The target was Csl4 from Archaeoglobus fulgidus, an RNA-binding cap subunit of the archaeal exosome. Its site was a surface of strands and loops, with exposed hydrophobic side chains among charged and polar ones.

Target sequence: MRFVMPGDRIGSAEEYVKGEGVYEEGGELFAAVAGKLIIKDRVAKVESISPIPEIVKGDVVLGRVVDLRNSIALIEVSSKKGENRGPSNRGIGILHVSNVDEGYVKEISEAVGYLDILKARVIGDNLRLSTKEEEMGVLRALCSNCKTEMVREGDILKCPECGRVEKRKISTDYGKGEW

The starting design, a helical minibinder of 81 residues: SELEALAKMAVFLYENGPDLDTLKDIIKGLKKIVKKSKSKEAKELFKEAEKIAKELKKGDEEGFKEAMRLLFMTAYILMEE

Backbone model:
């Protein structure tokens, strides 16, 4: 088992194909990150302690609502909870109104709001998302009037500054700081 | 986690050079965790890292980097277990 540190020479670019965590300079391959060196089928890869997550169907992701339409919220997807770096690409996920809750929801704005932080499951290609599960949904919402973080009271959110009441598909983890 | 933080600190020192306070923090933190671990490999790596760190002389860049590598490896193995 071989461990490498950033800048360690791995070998010649003529002998190996660079993989994740490896960069090429002057015909030579080097470790870009610290980790375990894996060479398989001539591909040199470094497994770091905090790998950039690959996001696939079935994964749970965190995201921020960056655009809100009638039936669709566009979600800027970030790394999984507790990661100190984002995914290899910060893709835009799509949360369709049919996937926000178990029951019927007429408009997406009944379930999520602009700049909400939410937790969602990836249910299909191209970051198609669902918040139907109880654990999924809004984790933090700002009051649309005064931008104060709203607090959960039962099935509604209430602004502690102005008293505004708003509805969301609220995650069971709302307000716990787990994002 | 504490192990992830300690590993990243070792990599930081590897790239940026010695900092005695940071080195002491890494060793203290890992020692506590290694003591409770069942991993013989982690214990051996940590013991060697401590030996190198204790015997370091001023300007021994290669020795310092080797100690940081071993501390990183120790943390990495402990995270897998």

All structures and effects on binding described here were computed rather than measured.

At the outset, the binder's helix 4 laid Phe72, Met73, Tyr76 and Met79 across a target patch that included Phe3, Met5, Ala34 and Ile49. On either side, binder Arg69 and Glu80 formed salt bridges with target Asp8 and Lys36, respectively. Helix 1 added Val11, Tyr14 and Glu15 around target Met5 and Pro6. Each round mutated the best design so far, the parent.

## Round 1: Glu4Trp/Met73Phe

In the prediction, Glu4Trp/Met73Phe appeared probably detrimental to binding, and the pair was dropped. Binder Glu4 had only grazed target Ile49 and Ser50, while binder Met73 had rested on target Phe3. With two bulky aromatics in their place, the binder could not be placed reliably, and neither mutation could be blamed individually.

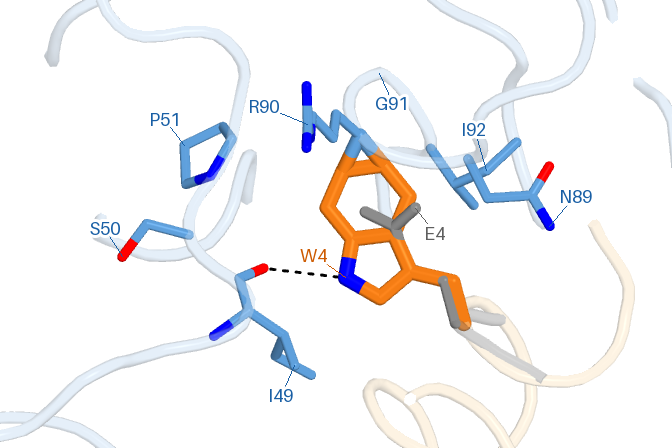
Glu4Trp near target Ile49, Ser50 and Ile92, with the parent laid onto the new pose, the old side chain in gray, the new one in orange and target residues in blue. Dashes in these pictures mark polar contacts in a single prediction; some don't hold up in repeat predictions, and the text doesn't count them.

## Round 2: Lys8Tyr

The computed outcome of Lys8Tyr for engagement of the target was essentially no change. The lysine on helix 1 had brushed target Ser50, whereas the tyrosine hydrogen-bonded to it and lay against target Ile92 and Ile94. Other helix 1 contacts formed too, but the salt bridge from binder Arg69 to target Asp8 disappeared, perhaps offsetting them. The parent stayed.

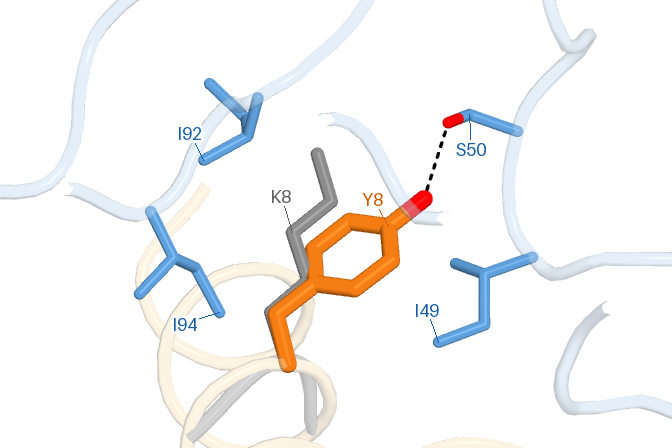
Lys8Tyr with target Ile49, Ser50, Ile92 and Ile94, the parent superposed on the new pose.

## Round 3: Tyr76Asp

Swapping in Tyr76Asp left a weaker predicted binder, which was discarded. The tyrosine had packed against target Phe3, Lys36 and Ile49 and hydrogen-bonded to the backbone of target Glu47. With aspartate, no dependable pose emerged. A short, charged side chain presumably could neither cover that largely nonpolar surface nor reach the backbone beyond it.

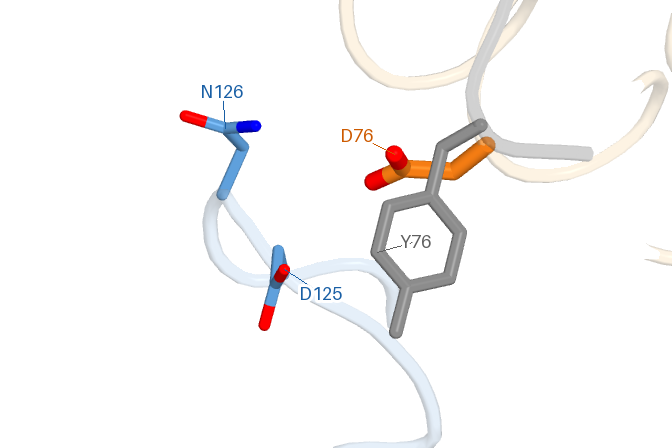
Tyr76Asp with target Asp125 and Asn126, the parent superposed on the new pose.

## Round 4: Asn16Phe/Thr22Ile

The double mutation Asn16Phe/Thr22Ile strengthened predicted binding and gave the new parent. Neither polar residue had touched the target consistently. Now Phe16 on helix 1 met target His96, and Ile22 on helix 2 met target Ile72. Binder Glu4 also gained a hydrogen bond to the backbone of target Ile92, while binder Lys8 and Met9 settled against target Ile92 and Arg69, respectively. Extending the interface over this second patch probably helped, though the credit belonged to the pair.

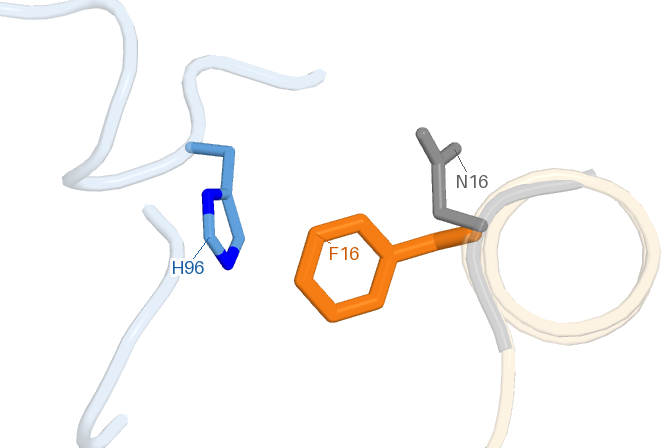
Asn16Phe beside target His96, the parent superposed on the new pose.

## Round 5: Glu4Gln

The Glu4Gln variant was predicted to bind the target worse than the parent and was set aside. The glutamate had touched target Ser50 and Ile92, hydrogen-bonding to the former and to the backbone of the latter. Glutamine left the pose uncertain. Since the two are nearly the same size, the carboxylate's charge or hydrogen-bonding pattern seemed to matter.

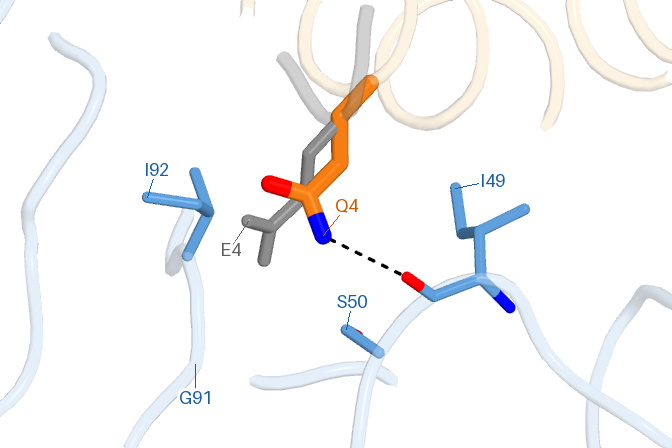
Glu4Gln near target Ile49, Ser50, Gly91 and Ile92.

## Round 6: Tyr76Trp

Tyr76Trp appeared likely to harm modelled binding, so tyrosine stayed. The indole covered the same target residues and added packing against Glu47 and Ser48, but lacked the hydrogen bond to the Glu47 backbone. Binder Glu4 and Lys8 also lost interactions with target Ile92. The larger ring may have shifted the binder while giving up a useful polar anchor.

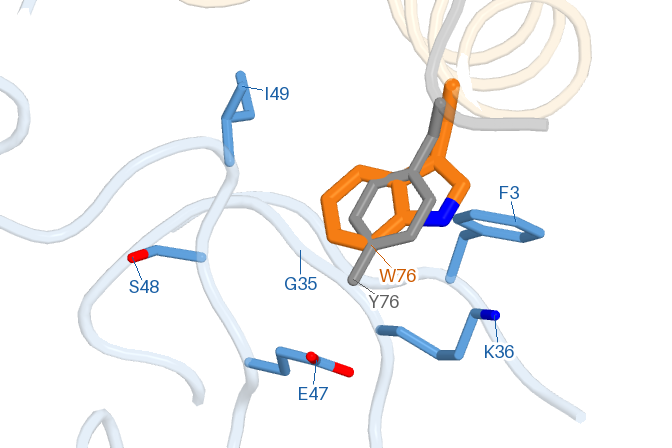
Tyr76Trp among target Phe3, Lys36, Glu47, Ser48 and Ile49.

## Round 7: Glu4Arg/Ile22Asn

The outcome of Glu4Arg/Ile22Asn was a loss of predicted binding, and the parent stood. Arginine exchanged the glutamate's contacts with target Ser50 and Ile92 for a hydrogen bond to the backbone of target Ile49. Asparagine traded packing against target Ile72 for a hydrogen bond to target Ser71. Either exchange could have been costly, and this round alone did not separate them.

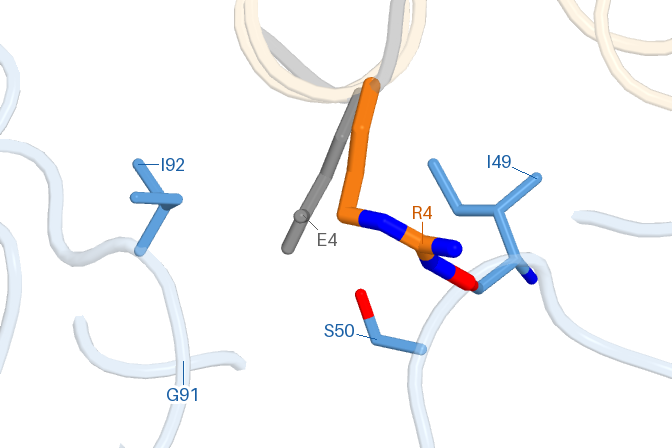
The Glu4Arg half of the pair, near target Ile49, Ser50 and Ile92.

## Round 8: Glu4Arg

Introducing Glu4Arg alone left the binder weaker in the prediction, and it was not kept. Arginine again bonded to the backbone of target Ile49, and binder Phe16 moved from target His96 to Arg128. The charge reversal was thus sufficient for a loss, perhaps by reseating helix 1. The separate effect of Ile22Asn remained unknown.

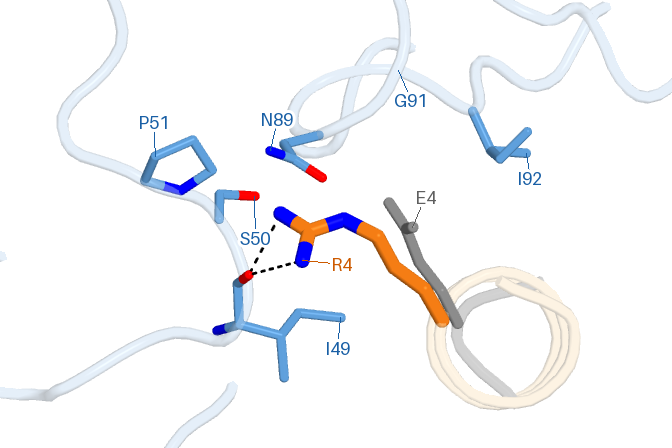
Glu4Arg with target Ile49, Ser50, Pro51, Asn89 and Ile92.

## Round 9: Phe72Leu

On helix 4, Phe72Leu greatly weakened computed binding and was rejected. The phenyl ring had spanned target Met5, Ala34, Gly35 and Ile49, and with leucine no reliable pose was found. Alanine and glycine leave room for a broad, flat ring close to the backbone, a space that leucine, though hydrophobic, probably could not fill.

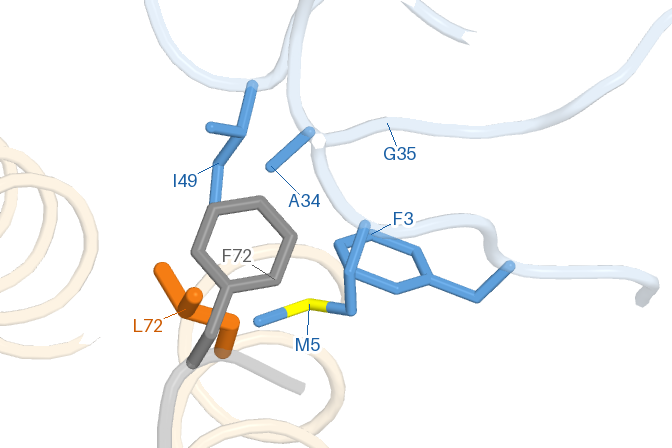
Phe72Leu among target Phe3, Met5, Ala34, Gly35 and Ile49.

## Round 10: Val11Ala

The Val11Ala variant was predicted to be about as good a binder as the parent, which was retained. Valine had sat against target Pro6 and Ala34, while alanine only skimmed target Met5, Ala34 and Asn126. Either that packing contributed little, or new contacts elsewhere, such as binder Ala7 with target Ile49, compensated.

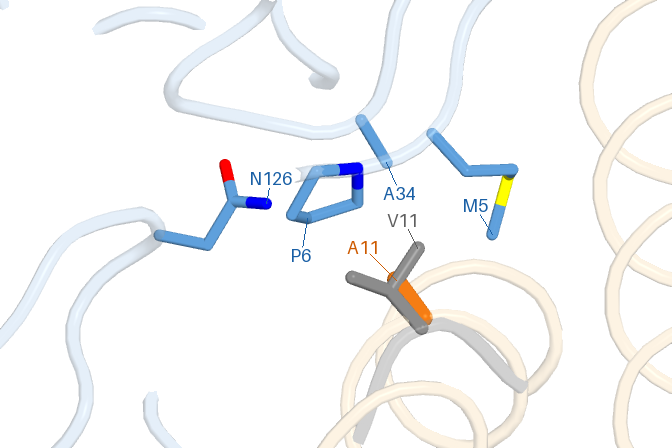
Val11Ala near target Met5, Pro6, Ala34 and Asn126.

## Round 11: Lys8Ile

Lys8Ile appeared inconsequential for predicted binding and was not carried forward. In this parent, the lysine lay along target Ile49 and Ile92 and hydrogen-bonded to the Ile92 backbone. Isoleucine instead packed against target Ile92 and Ile94, and binder Glu4 lost its own bond to that backbone. The hydrophobic match may have roughly repaid the polar losses.

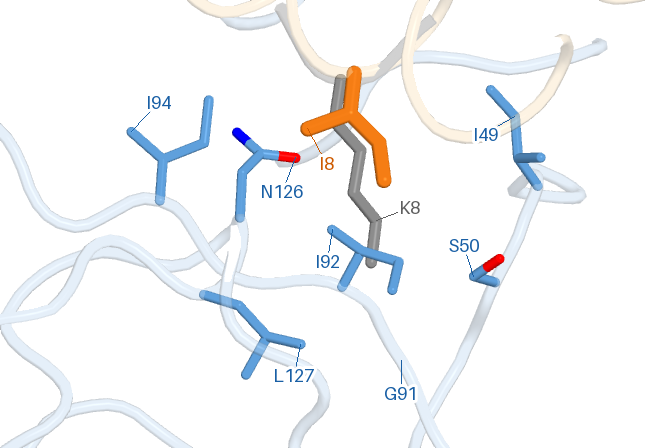
Lys8Ile with target Ile49, Ile92, Ile94 and Asn126.

## Round 12: Phe72Tyr

The modelled result of Phe72Tyr was poorer engagement of the target, so phenylalanine stayed. Tyrosine kept all the ring's partners, added target Phe3 and hydrogen-bonded to the backbones of target Ala34 and Ile49. Those local contacts did not explain the loss. Burying a hydroxyl may have cost more than it returned, or disturbed helix 1, where binder Glu4, Lys8 and Phe12 lost interactions.

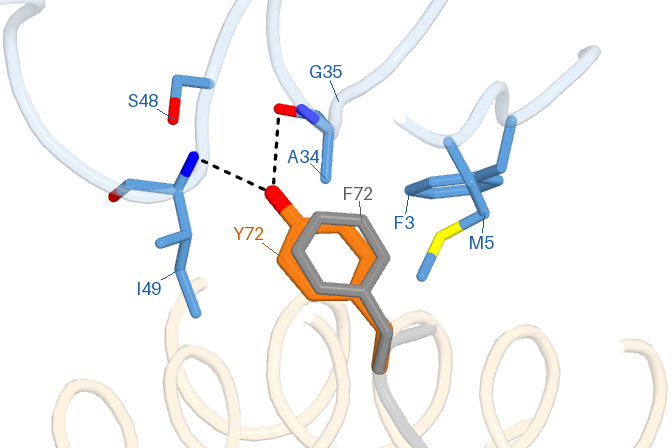
Phe72Tyr among target Phe3, Met5, Ala34, Gly35 and Ile49.

## Round 13: Lys8Leu

Swapping in Lys8Leu left predicted binding about equal, and the parent remained. Leucine preserved the packing against target Ile49 and Ile92 without the lysine's backbone hydrogen bond. Elsewhere, binder Glu15 gained a hydrogen bond to target Asn126. The positive charge at binder position 8 seemed dispensable.

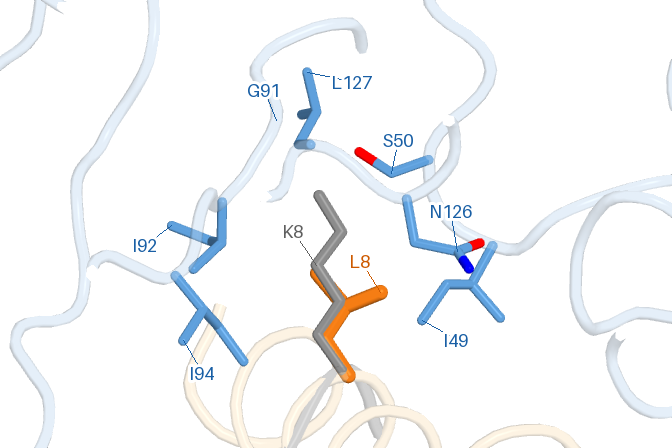
Lys8Leu near target Ile49, Ser50, Ile92 and Ile94.

## Round 14: Lys8Val

On helix 1, Lys8Val greatly strengthened predicted binding and was adopted. Valine gave up the lysine's hydrogen bond and its contact with target Ile49, sitting instead against target Ile92 and Ile94. Binder Glu15 bonded to target Asn126, and binder Glu4 lost its backbone bond to target Ile92.

Isoleucine had made these same changes without benefit, so the contacts did not account for the gain. Possibly the smaller valine let the helix seat more comfortably than isoleucine, leucine or tyrosine could.

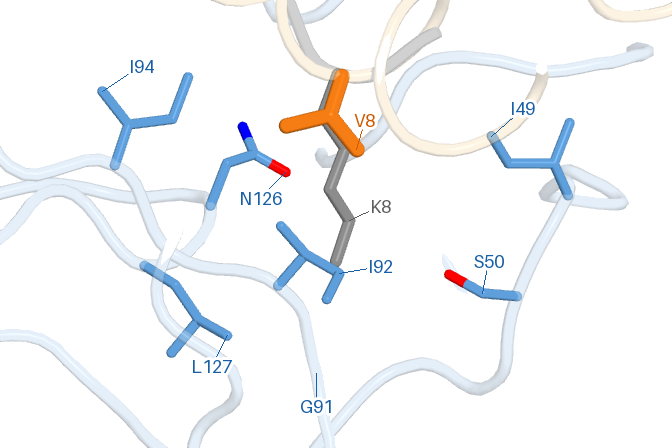
Lys8Val with target Ile49, Ile92, Ile94 and Asn126.

## Round 15: Glu4Val/Val8Ile

The Glu4Val/Val8Ile variant was a worse predicted binder than the parent and was dropped. Binder Glu4 had packed against target Ile92, which Val4 scarcely reached. Binder position 8 kept target Ile92 but switched from Ile94 to Ile49. Rounds 11 and 14 suggested that isoleucine alone could explain the loss, leaving the share of Glu4Val uncertain.

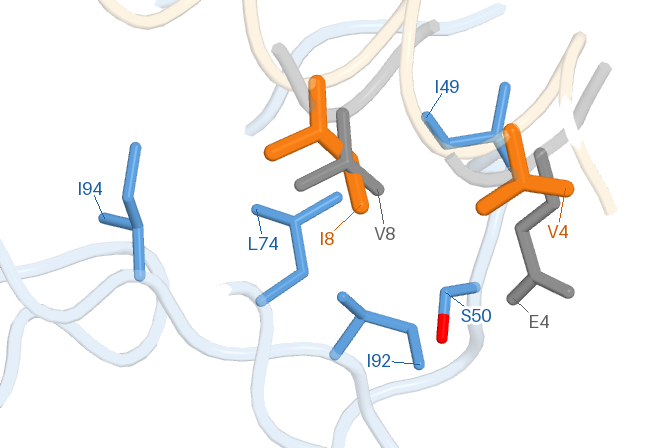
Glu4Val/Val8Ile with target Ile49, Ser50, Leu74, Ile92 and Ile94.

## Round 16: Met79Phe

Met79Phe appeared neutral for computed binding, and methionine was kept. Both side chains leaned on target Ile49, and the ring found no additional partner. Either hydrophobic shape apparently sufficed at this end of helix 4.

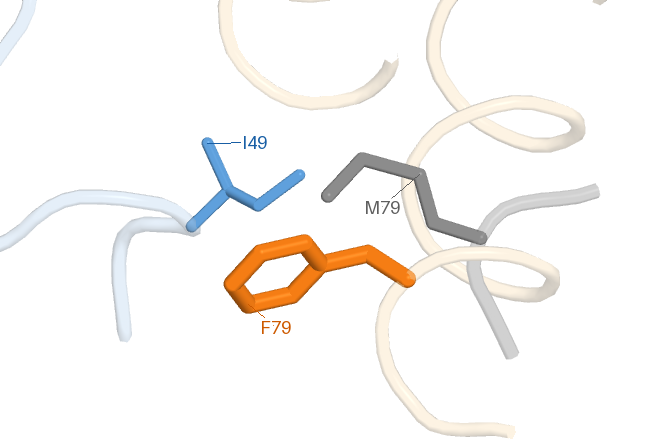
Met79Phe beside target Ile49.

## Round 17: Phe16Tyr

The predicted outcome of Phe16Tyr was an improvement in binding, and it was kept. Phenylalanine had rested on target His96, whereas tyrosine held no persistent contact, so the contacts offered no explanation. A hydroxyl might simply suit a partly exposed position beside polar target residues.

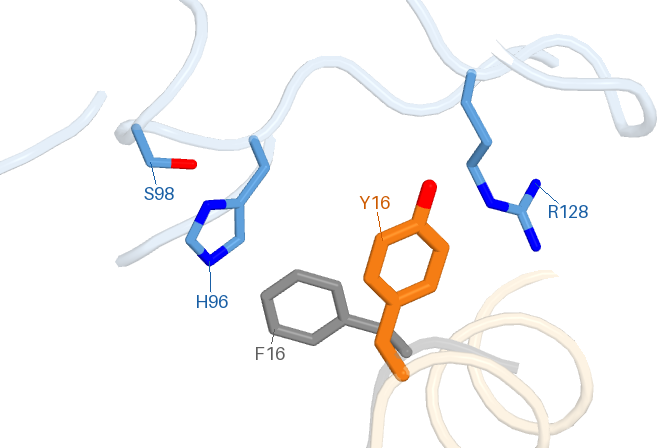
Phe16Tyr near target His96, Ser98 and Arg128.

## The final design and the target's preferences

The best design came from round 17. It carried Lys8Val/Asn16Tyr/Thr22Ile, had a confidently modelled interface and was predicted to bind far better than the start.

Final sequence: SELEALAVMAVFLYEYGPDLDILKDIIKGLKKIVKKSKSKEAKELFKEAEKIAKELKKGDEEGFKEAMRLLFMTAYILMEE

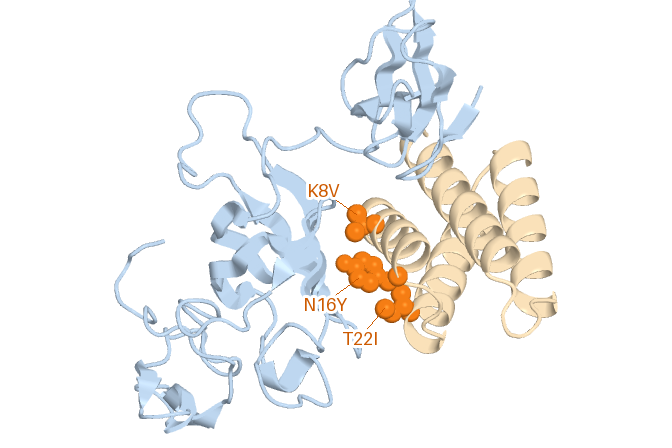
The whole final complex, with the target pale blue, the binder pale orange and the side chains that differ from the start as orange spheres.

The predictions favored two aromatic anchors on binder helix 4: phenylalanine at 72 over target Met5, Ala34, Gly35 and Ile49, and tyrosine at 76 reaching the backbone of target Glu47. Leucine or tyrosine at 72 was disfavored, as were aspartate and probably tryptophan at 76. The flanking salt bridges, from binder Arg69 and Glu80 to target Asp8 and Lys36, were present in the final design but never tested directly.

On helix 1, the predictions favored a compact valine at 8 against target Ile92 and Ile94, where larger hydrophobic residues offered nothing over lysine. They also preferred glutamate at 4, near target Ser50, to glutamine or arginine. An aromatic at binder position 16, preferably tyrosine, did well in combination with isoleucine at 22 against target Ile72. Binder positions 11 and 79 were more forgiving, accepting alanine and phenylalanine, respectively. Overall, the predictions favored covering both hydrophobic patches with closely fitting side chains, and extra bulk or extra hydrogen bonds did not reliably help.